# A nanobody on the surface of ArdA

The surface we are looking at is a patch of helices and loops where aromatic rings lie among charged side chains. It belongs to ArdA, a bacterial antirestriction protein, of which our sequence may be a single domain, and a nanobody covers it.

Here is the target: MLDMEYETLSDLNELAEATDGLSNADMEKLGAVVMLAKPKSAAQIKNLAENLDLFDFAPGAHSPAEYGKYMIQQSGRFDYDENLDAFYDYEKYGTERMNAEDGMFTDRGYIAYKGYYSMEEVMNGGRSSHMVMGGLSR

And here is the starting nanobody: QVQLVESGGGLVQPGGSLRLSCVDSRSLISTSIVNWYRQAPGKERELVAALLDLGVTNYADSVKGRFTISRDNAKNTVYLQMRDLKPEDTAVYYCNLHVRKGSTVDPWGQGTQVTVSS

Predicted complex (target, then binder):
């Protein structure tokens, strides 16, 4: 949620520049990311927009069954054969993935965070004293 | 190139059991989705069991409750345990891996023959 009372013009311009090059798909994904991460400033949204690869997004998936179907049919994880539509238990697979990923449904689809750092650290630009580039362990 | 080797087939009586093996010399089994297919003479190849990531399994209705798919990552092997075999299970059985996005479809191996006769 963006709080305009605390934004500078410079911060808003930087956000606009960071998002100007995003595809429609990436803008849709960013909306879901914002619903998940709940940033409080334009700078935090900018940092999220620059780190979309830390999130998994299933556009249009609004239920476990739809998420399971997306992952099998559209994600590129499987060689899908439409003659096997009845074979897969989409709800079961989607549910198991949601439990493993701790994701959420948004009005744009399913979104989950897969980054090593906390979302708060990503939103703050990864400049905290606890974040070291190239030296991280799991 | 085919890097999957199916084995464990044979001749059994109805009601018997067999365990098929699928060995992957490329060590991709732990990170891949593994499918078992079968093809009876004159029929199209059909999917009978799948082991998806996160350990989720799916089975064709014709084999549910009788077949179990499992994985041994240390041996780079996937198993298809078949119980209560019926004459209609007679087929050549194949395994195939789905690798991550951007991979080519793996070619089919020779398969392993399962024959169930009374």
């Amino acid at each position: 949620m963006l709080d305009m009372e605390y934004e500078t013009l410079s911060d808003l311009n930087e956000l606009a520049e960071a998002t100007d090059g995003l595809s429609n798909a990436d803008m849709e994904k960013l909306g879901a990311v914002v619903m998940l991460a709940k940033p409080k400033s334009a700078a935090q949204i900018k940092n999220l927009a620059e780190n979309l690869d830390l999130f998994d997004f299933a556009p249009g998936a609004h239920s476990p069954a739809e998420y399971g179907k997306y992952m099998i049919q559209q994600s590129g994880r499987f060689d899908y054969d439409e003659n096997l539509d009845a074979f897969y238990d989409y709800e079961k697979y989607g549910t198991e993935r949601m439990n493993a990923e701790d994701g959420m449904f948004t009005d744009r689809g399913y979104i989950a965070y897969k980054g090593y750092y906390s979302m708060e650290e990503v939103m703050n630009g990864g400049r905290s004293s606890h974040m070291v580039m190239g030296g991280l362990s799991r | 190139q085919v890097q999957l080797v199916e084995s464990g087939g044979g001749l059994v009586q109805p009601g018997g059991s067999l365990r098929l093996s699928c060995v992957d010399s490329r060590s991709l089994i732990s990170t891949s989705i593994v499918n078992w297919y079968r093809q009876a003479p004159g029929k199209e190849r059909e999917l009978v069991a799948a082991l998806l990531d996160l350990g989720v399994t799916n089975y064709a209705d014709s084999v549910k409750g009788r077949f179990t798919i499992s994985r041994d990552n240390a041996k780079n092997t996937v198993y298809l345990q078949m119980r209560d075999l019926k004459p209609e299970d007679t087929a050549v059985y194949y395994c195939n891996l789905h690798v991550r996005k951007g991979s080519t479809v793996d070619p089919w191996g020779q398969g392993t023959q399962v024959t169930v006769s009374s």

No binding measurements enter this story; every structure and effect is predicted. Numbering runs sequentially along each chain, without an antibody scheme.

At the start, the nanobody's CDR2 loop lies along the target's Phe87 to Arg97, while CDR1 and CDR3 reach the target loop holding Phe78 and Asp79. Each variant is built on, and compared with, the best design so far, which we call the baseline. Replacements are always in the binder.

## 1. L54V and R100Y

Predicted affinity after L54V and R100Y is reduced. In the baseline, Leu54 of CDR2 rests on the target's Arg97 and Ala100, and Arg100 of CDR3 grazes the target's Arg77. The variant has no reliable pose, so we cannot tell whether the shorter side chain or the new ring is responsible. We keep neither.

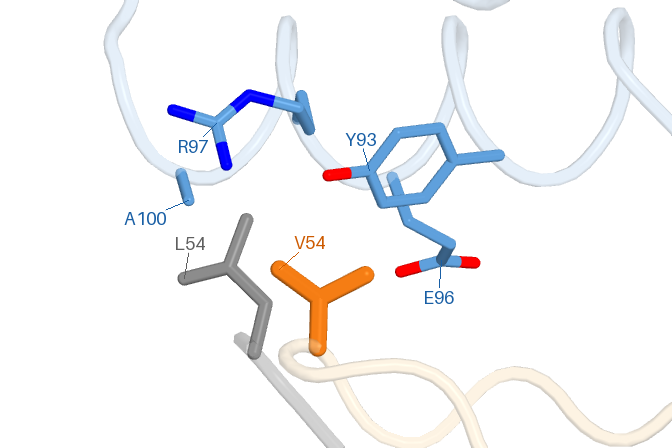
L54V beside the target's Tyr93, Glu96, Arg97 and Ala100, with the old side chain gray, the new one orange and target residues blue. Each close-up shows one of several predicted models, with close polar atoms joined by dashes; only those that persist from model to model count as bonds in the text.

## 2. D53N and T57K

When D53N and T57K are introduced in CDR2, the predicted complex is weaker. The binder's Asp53 forms salt bridges with the target's Arg77 and Arg97 and a hydrogen bond to Tyr93, while Thr57 makes a backbone hydrogen bond to Lys92. No convincing pose remains. Removing a negative charge and adding a positive one may both be unwelcome near these basic residues, and we drop the pair.

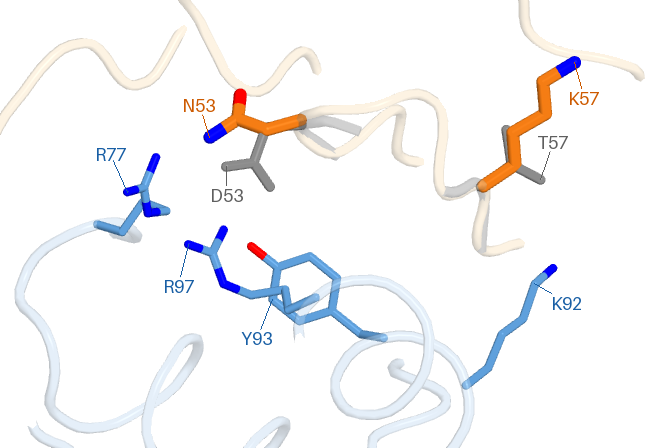
D53N and T57K, laid onto the earlier pose, near the target's Arg77, Lys92, Tyr93 and Arg97.

## 3. L52Y

Variant L52Y is predicted to preserve affinity. In CDR2, Leu52 touches the target's Tyr93; tyrosine also reaches Ile72 and Tyr88 and hydrogen-bonds to the backbone of Asp89. Nearby, the binder's Asp53 and Asn58 gain contacts, while Leu54 leaves the target's Ala100. The richer contacts do not explain the level result, and the baseline stands.

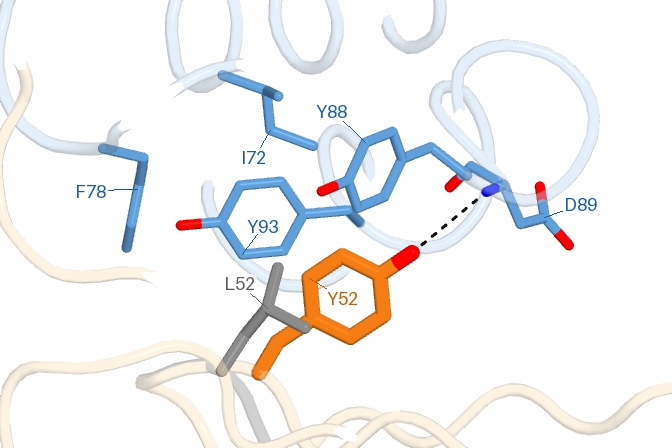
L52Y among the target's Ile72, Phe78, Tyr88, Asp89 and Tyr93.

## 4. D53P

The D53P variant is expected to bind less strongly, and it cannot be placed with confidence. Proline offers no charge to the target's arginines and no side-chain hydrogen bond to Tyr93, and it may also bend CDR2. Aspartate stays.

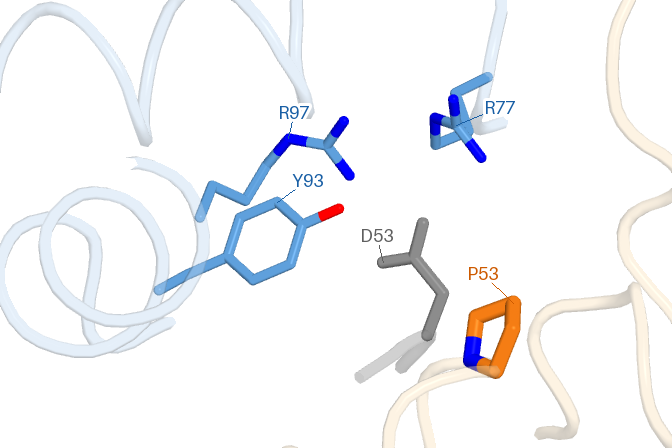
D53P, laid onto the earlier pose, facing the target's Arg77, Tyr93 and Arg97.

## 5. I29F and H98L

For I29F with H98L, the computed effect on binding is favorable. Position 29 in CDR1 has no lasting target contact either way. In CDR3, His98 hydrogen-bonds to the backbone of the target's Asp79, whereas leucine nestles against Phe78, Asp79 and Tyr88. The binder's Ala50, Leu54 and Arg100 gain packing, though Thr57 loses its backbone bond.

A nonpolar side chain plausibly suits this aromatic neighborhood, but the two replacements are not tested apart. Both enter the baseline.

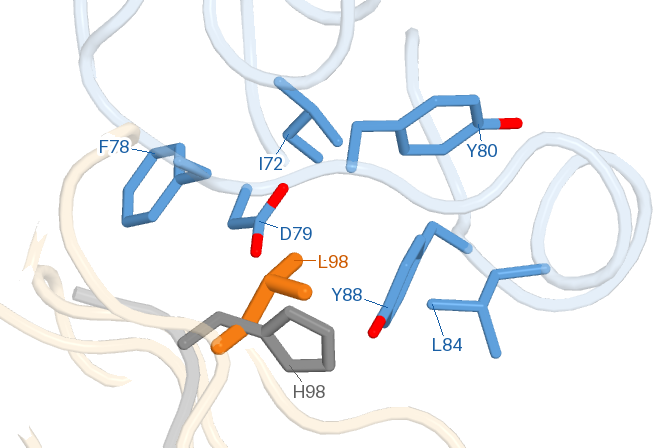
H98L near the target's Phe78, Asp79, Leu84 and Tyr88, with the old binder laid onto the new pose.

## 6. L52Y and L54V

According to the prediction, L52Y with L54V makes the binder better at holding the target. Tyr52 keeps leucine's contacts with the target's Tyr88 and Tyr93, and adds Ile72 and a hydrogen bond to the Asp89 backbone. Val54 keeps Glu96 and Arg97 and adds Tyr93. The binder's Thr57 recovers its bond, while Ala50 and Val56 lose some packing.

We have met both replacements before without a gain, so context seems to matter: perhaps they suit each other, or the altered CDR3. Both are carried forward.

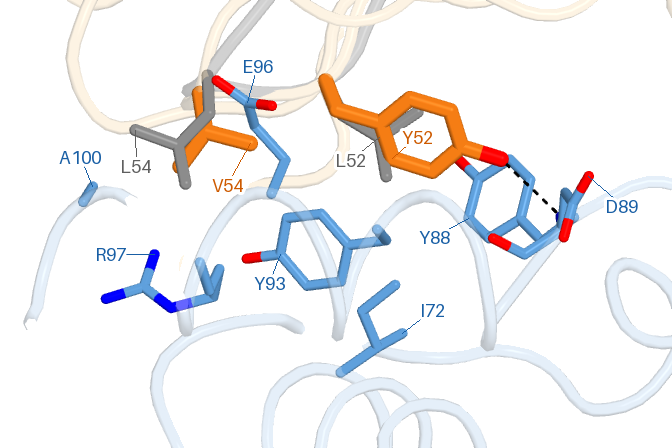
L52Y and L54V against the target's Ile72, Tyr88, Asp89, Tyr93, Glu96 and Arg97.

## 7. D53V

Modelled affinity after D53V is sharply reduced, with no trustworthy pose. Valine is close to aspartate in size, but can neither pair with the target's Arg97 nor hydrogen-bond to Tyr93. That points to the carboxylate as what matters, and we retain it.

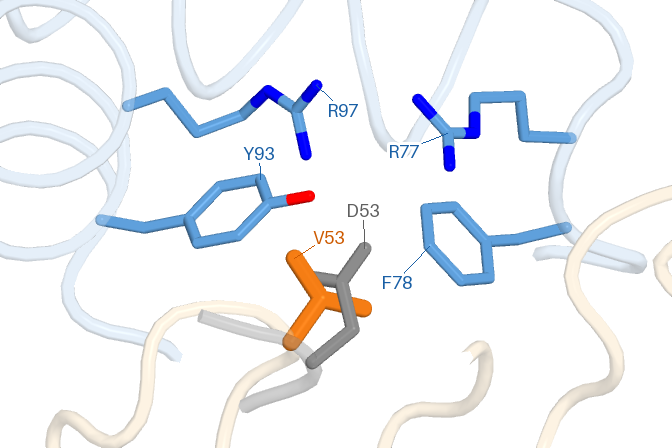
D53V, laid onto the earlier pose, beside the target's Arg77, Phe78, Tyr93 and Arg97.

## 8. N35D and A50L

With N35D and A50L, the complex is computed to be weaker. Asn35 in CDR1 hydrogen-bonds to the target's Tyr88; aspartate merely brushes Leu84. In CDR2, Leu50 presses on Phe87 and Tyr88, which alanine hardly reaches, but the binder's Ile33 loses Tyr88. The added packing may not repay a lost bond and a charge among nonpolar residues. The baseline is unchanged.

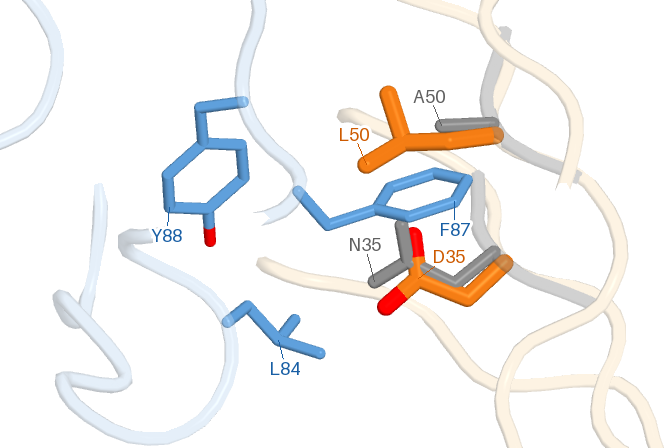
A50L and N35D near the target's Leu84, Phe87 and Tyr88.

## 9. I33V and Y52Q

Variant I33V with Y52Q is predicted to lower affinity greatly, and its position on the target is uncertain. Ile33 in CDR1 lies against the target's Ile72, Phe78 and Tyr88, sharing Ile72 and Tyr88 with Tyr52. Shortening one side chain and removing the other's ring probably hollows out this cluster. We take neither.

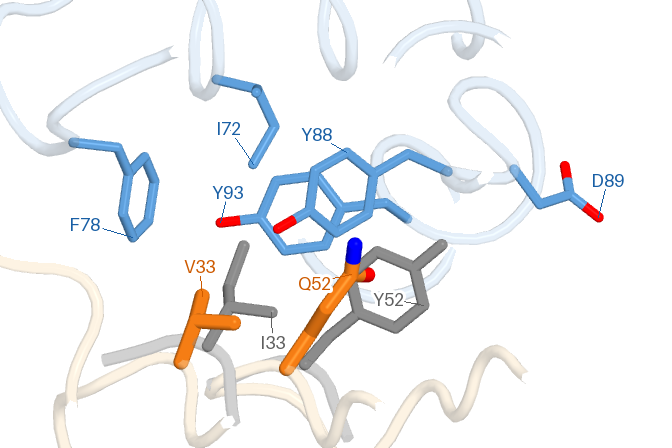
Y52Q and I33V with the target's Ile72, Phe78, Tyr88, Asp89 and Tyr93.

## 10. N58Y

The N58Y variant is expected to bind far less strongly. Asn58 in CDR2 leans on the target's Phe87 and hydrogen-bonds to its backbone. Tyrosine gives no dependable pose, perhaps because its polar group sits too far out to make that bond. Asparagine stays.

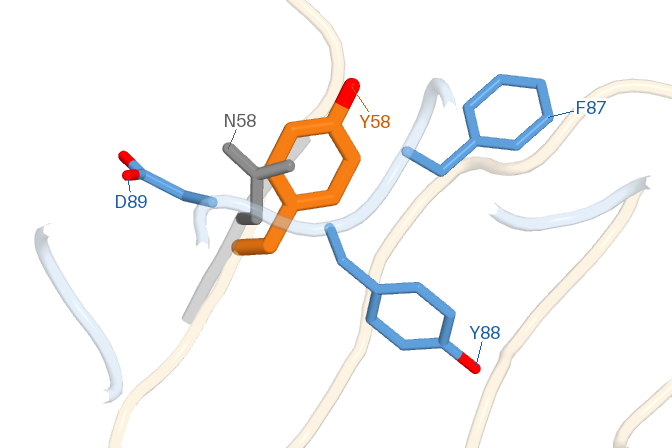
N58Y beside the target's Phe87, Tyr88 and Asp89.

## 11. V56W

For V56W, the predicted effect on binding is strongly unfavorable. Val56 in CDR2 sits against the target's Lys92 and Glu96, a turn apart on a helix. With tryptophan the model finds no clear arrangement, which suggests too little room for so large a ring. We keep valine.

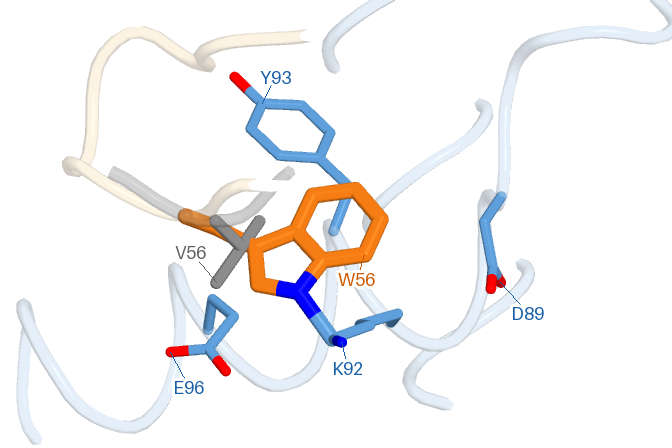
V56W near the target's Asp89, Lys92, Tyr93 and Glu96.

## 12. I33M and N58L

By the prediction, I33M with N58L makes the binder much worse at holding the target, and no firm pose emerges. Flexible methionine may fill the space by the target's Ile72, Phe78 and Tyr88 less well than isoleucine. Leucine is roughly asparagine's shape but cannot bond to the Phe87 backbone. Either could be responsible, and both are dropped.

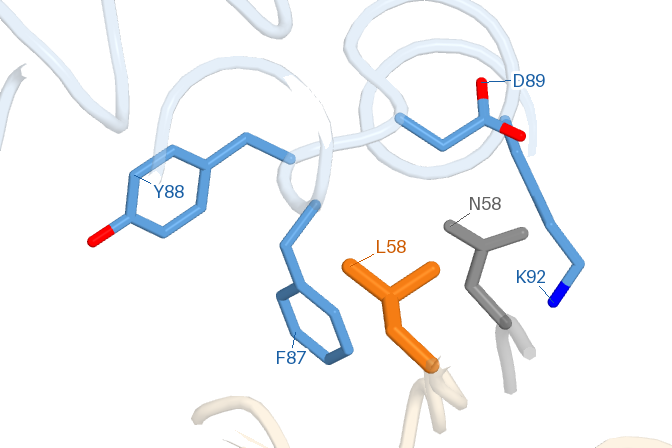
N58L with the target's Phe87, Tyr88, Asp89 and Lys92.

## 13. N58H

Computed affinity after N58H falls steeply. Histidine rests on the target's Asp89 and gives up both the packing and the hydrogen bond at Phe87, while the binder's Lys101 picks up Gly76. Polarity alone seems insufficient; the site appears to need the reach of asparagine, which remains.

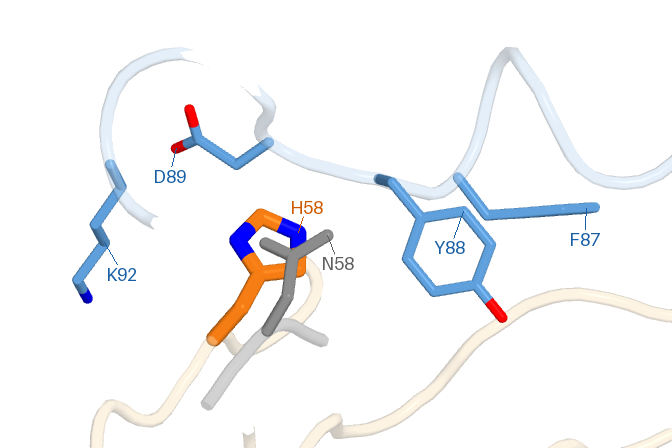
N58H beside the target's Phe87, Tyr88, Asp89 and Lys92.

## 14. Y52D and T57I

When Y52D and T57I are introduced, the modelled complex is far weaker and has no settled pose. Aspartate removes the ring from the target's Ile72, Tyr88 and Tyr93 and brings a negative charge near Asp89. Thr57 bonds to Lys92 through backbone, which isoleucine could in principle preserve. Position 52 is therefore the likelier cause, though untested alone here. We keep the baseline.

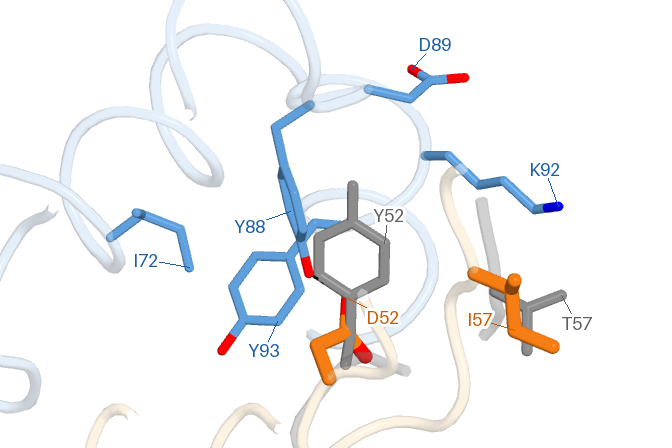
Y52D and T57I near the target's Ile72, Tyr88, Asp89, Lys92 and Tyr93.

## 15. Y59W

Variant Y59W is predicted to enhance affinity. Tyrosine and tryptophan alike only skim the target's Phe87 from the end of CDR2, so the local contacts do not explain it. Over in CDR3, Lys101 gains packing and a backbone-to-backbone hydrogen bond with the target's Gly76, hinting at an indirect shift in fit. Trp59 joins the baseline.

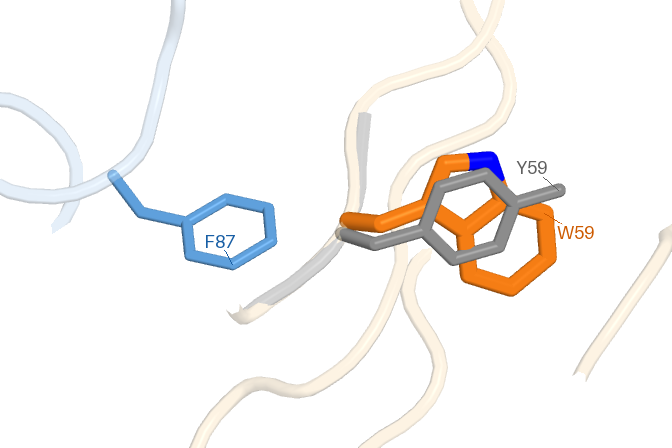
Y59W beside the target's Phe87.

## 16. F29L and Y52L

The variant with F29L and Y52L is expected to bind much less strongly. Position 29 still makes no steady contact. Leu52 holds the target's Tyr88 and Tyr93 but loses Ile72 and the Asp89 backbone bond. The binder's Thr57 and Asn58 lose their bonds to Lys92 and Phe87, although Asn58 finds Tyr88 and Asp89, and Asp53 regains Arg77.

In this setting Tyr52 may hold CDR2 in register, but an indirect role for Phe29 is possible too. Both stay.

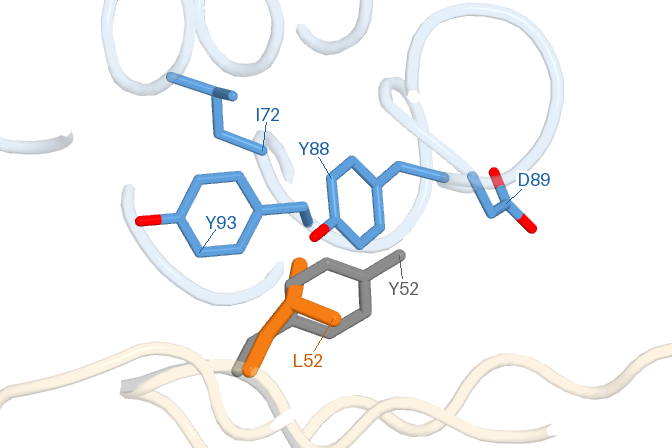
Y52L among the target's Ile72, Tyr88, Asp89 and Tyr93.

## 17. D53L and V54M

For D53L with V54M, the computed effect on binding is very unfavorable, and the pose is unresolved. Leucine cannot make aspartate's polar links to the target's Tyr93 and Arg97. Methionine lengthens a side chain already against Tyr93, Glu96 and Arg97. The missing carboxylate would fit our earlier results, though methionine may contribute. Neither is kept.

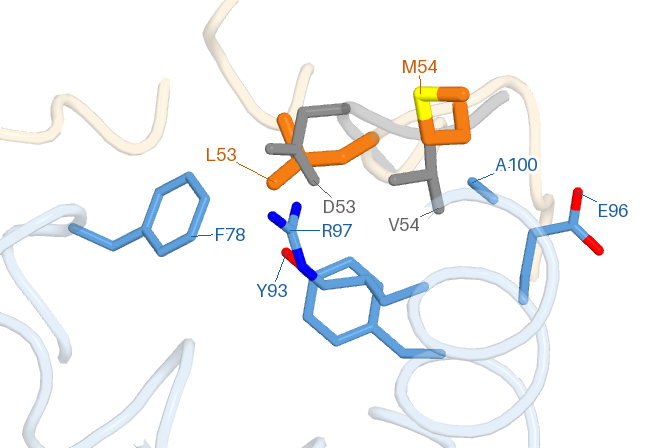
V54M and D53L, laid onto the earlier pose, by the target's Phe78, Tyr93, Glu96 and Arg97.

## What this target wants from a binder

The best design is variant 15, carrying I29F, L52Y, L54V, Y59W and H98L: QVQLVESGGGLVQPGGSLRLSCVDSRSLFSTSIVNWYRQAPGKERELVAALYDVGVTNWADSVKGRFTISRDNAKNTVYLQMRDLKPEDTAVYYCNLLVRKGSTVDPWGQGTQVTVSS

It is predicted to bind far better than the start, with moderate confidence in the interface.

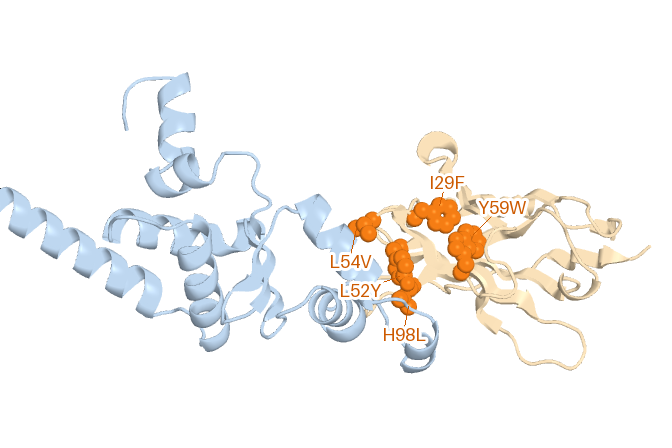
The whole final complex, target pale blue and binder pale orange, with side chains that differ from the start as orange spheres.

The predictions favor nonpolar and aromatic side chains over the target's Ile72, Phe78, Tyr88 and Tyr93, supplied by the binder's Ile33, Tyr52 and Leu98. Tyr52 also bonds to the target's backbone, although its advantage appears only alongside other replacements.

Around that core, they favor short polar side chains: Asp53 for the target's Tyr93 and Arg97, Asn58 for the Phe87 backbone and, less certainly, Asn35 for Tyr88. Compact valines at binder positions 54 and 56 suit the target's helix. Tryptophan is preferred at 59, apparently indirectly, and CDR3 residues 99 to 101 pair backbone to backbone with the target's Gly76-to-Asp79 loop.

Above all, the predictions argue against removing the charge at 53, exchanging the asparagine at 58, putting a bulky ring at 56, or giving up the ring at 52 once the interface has formed around it.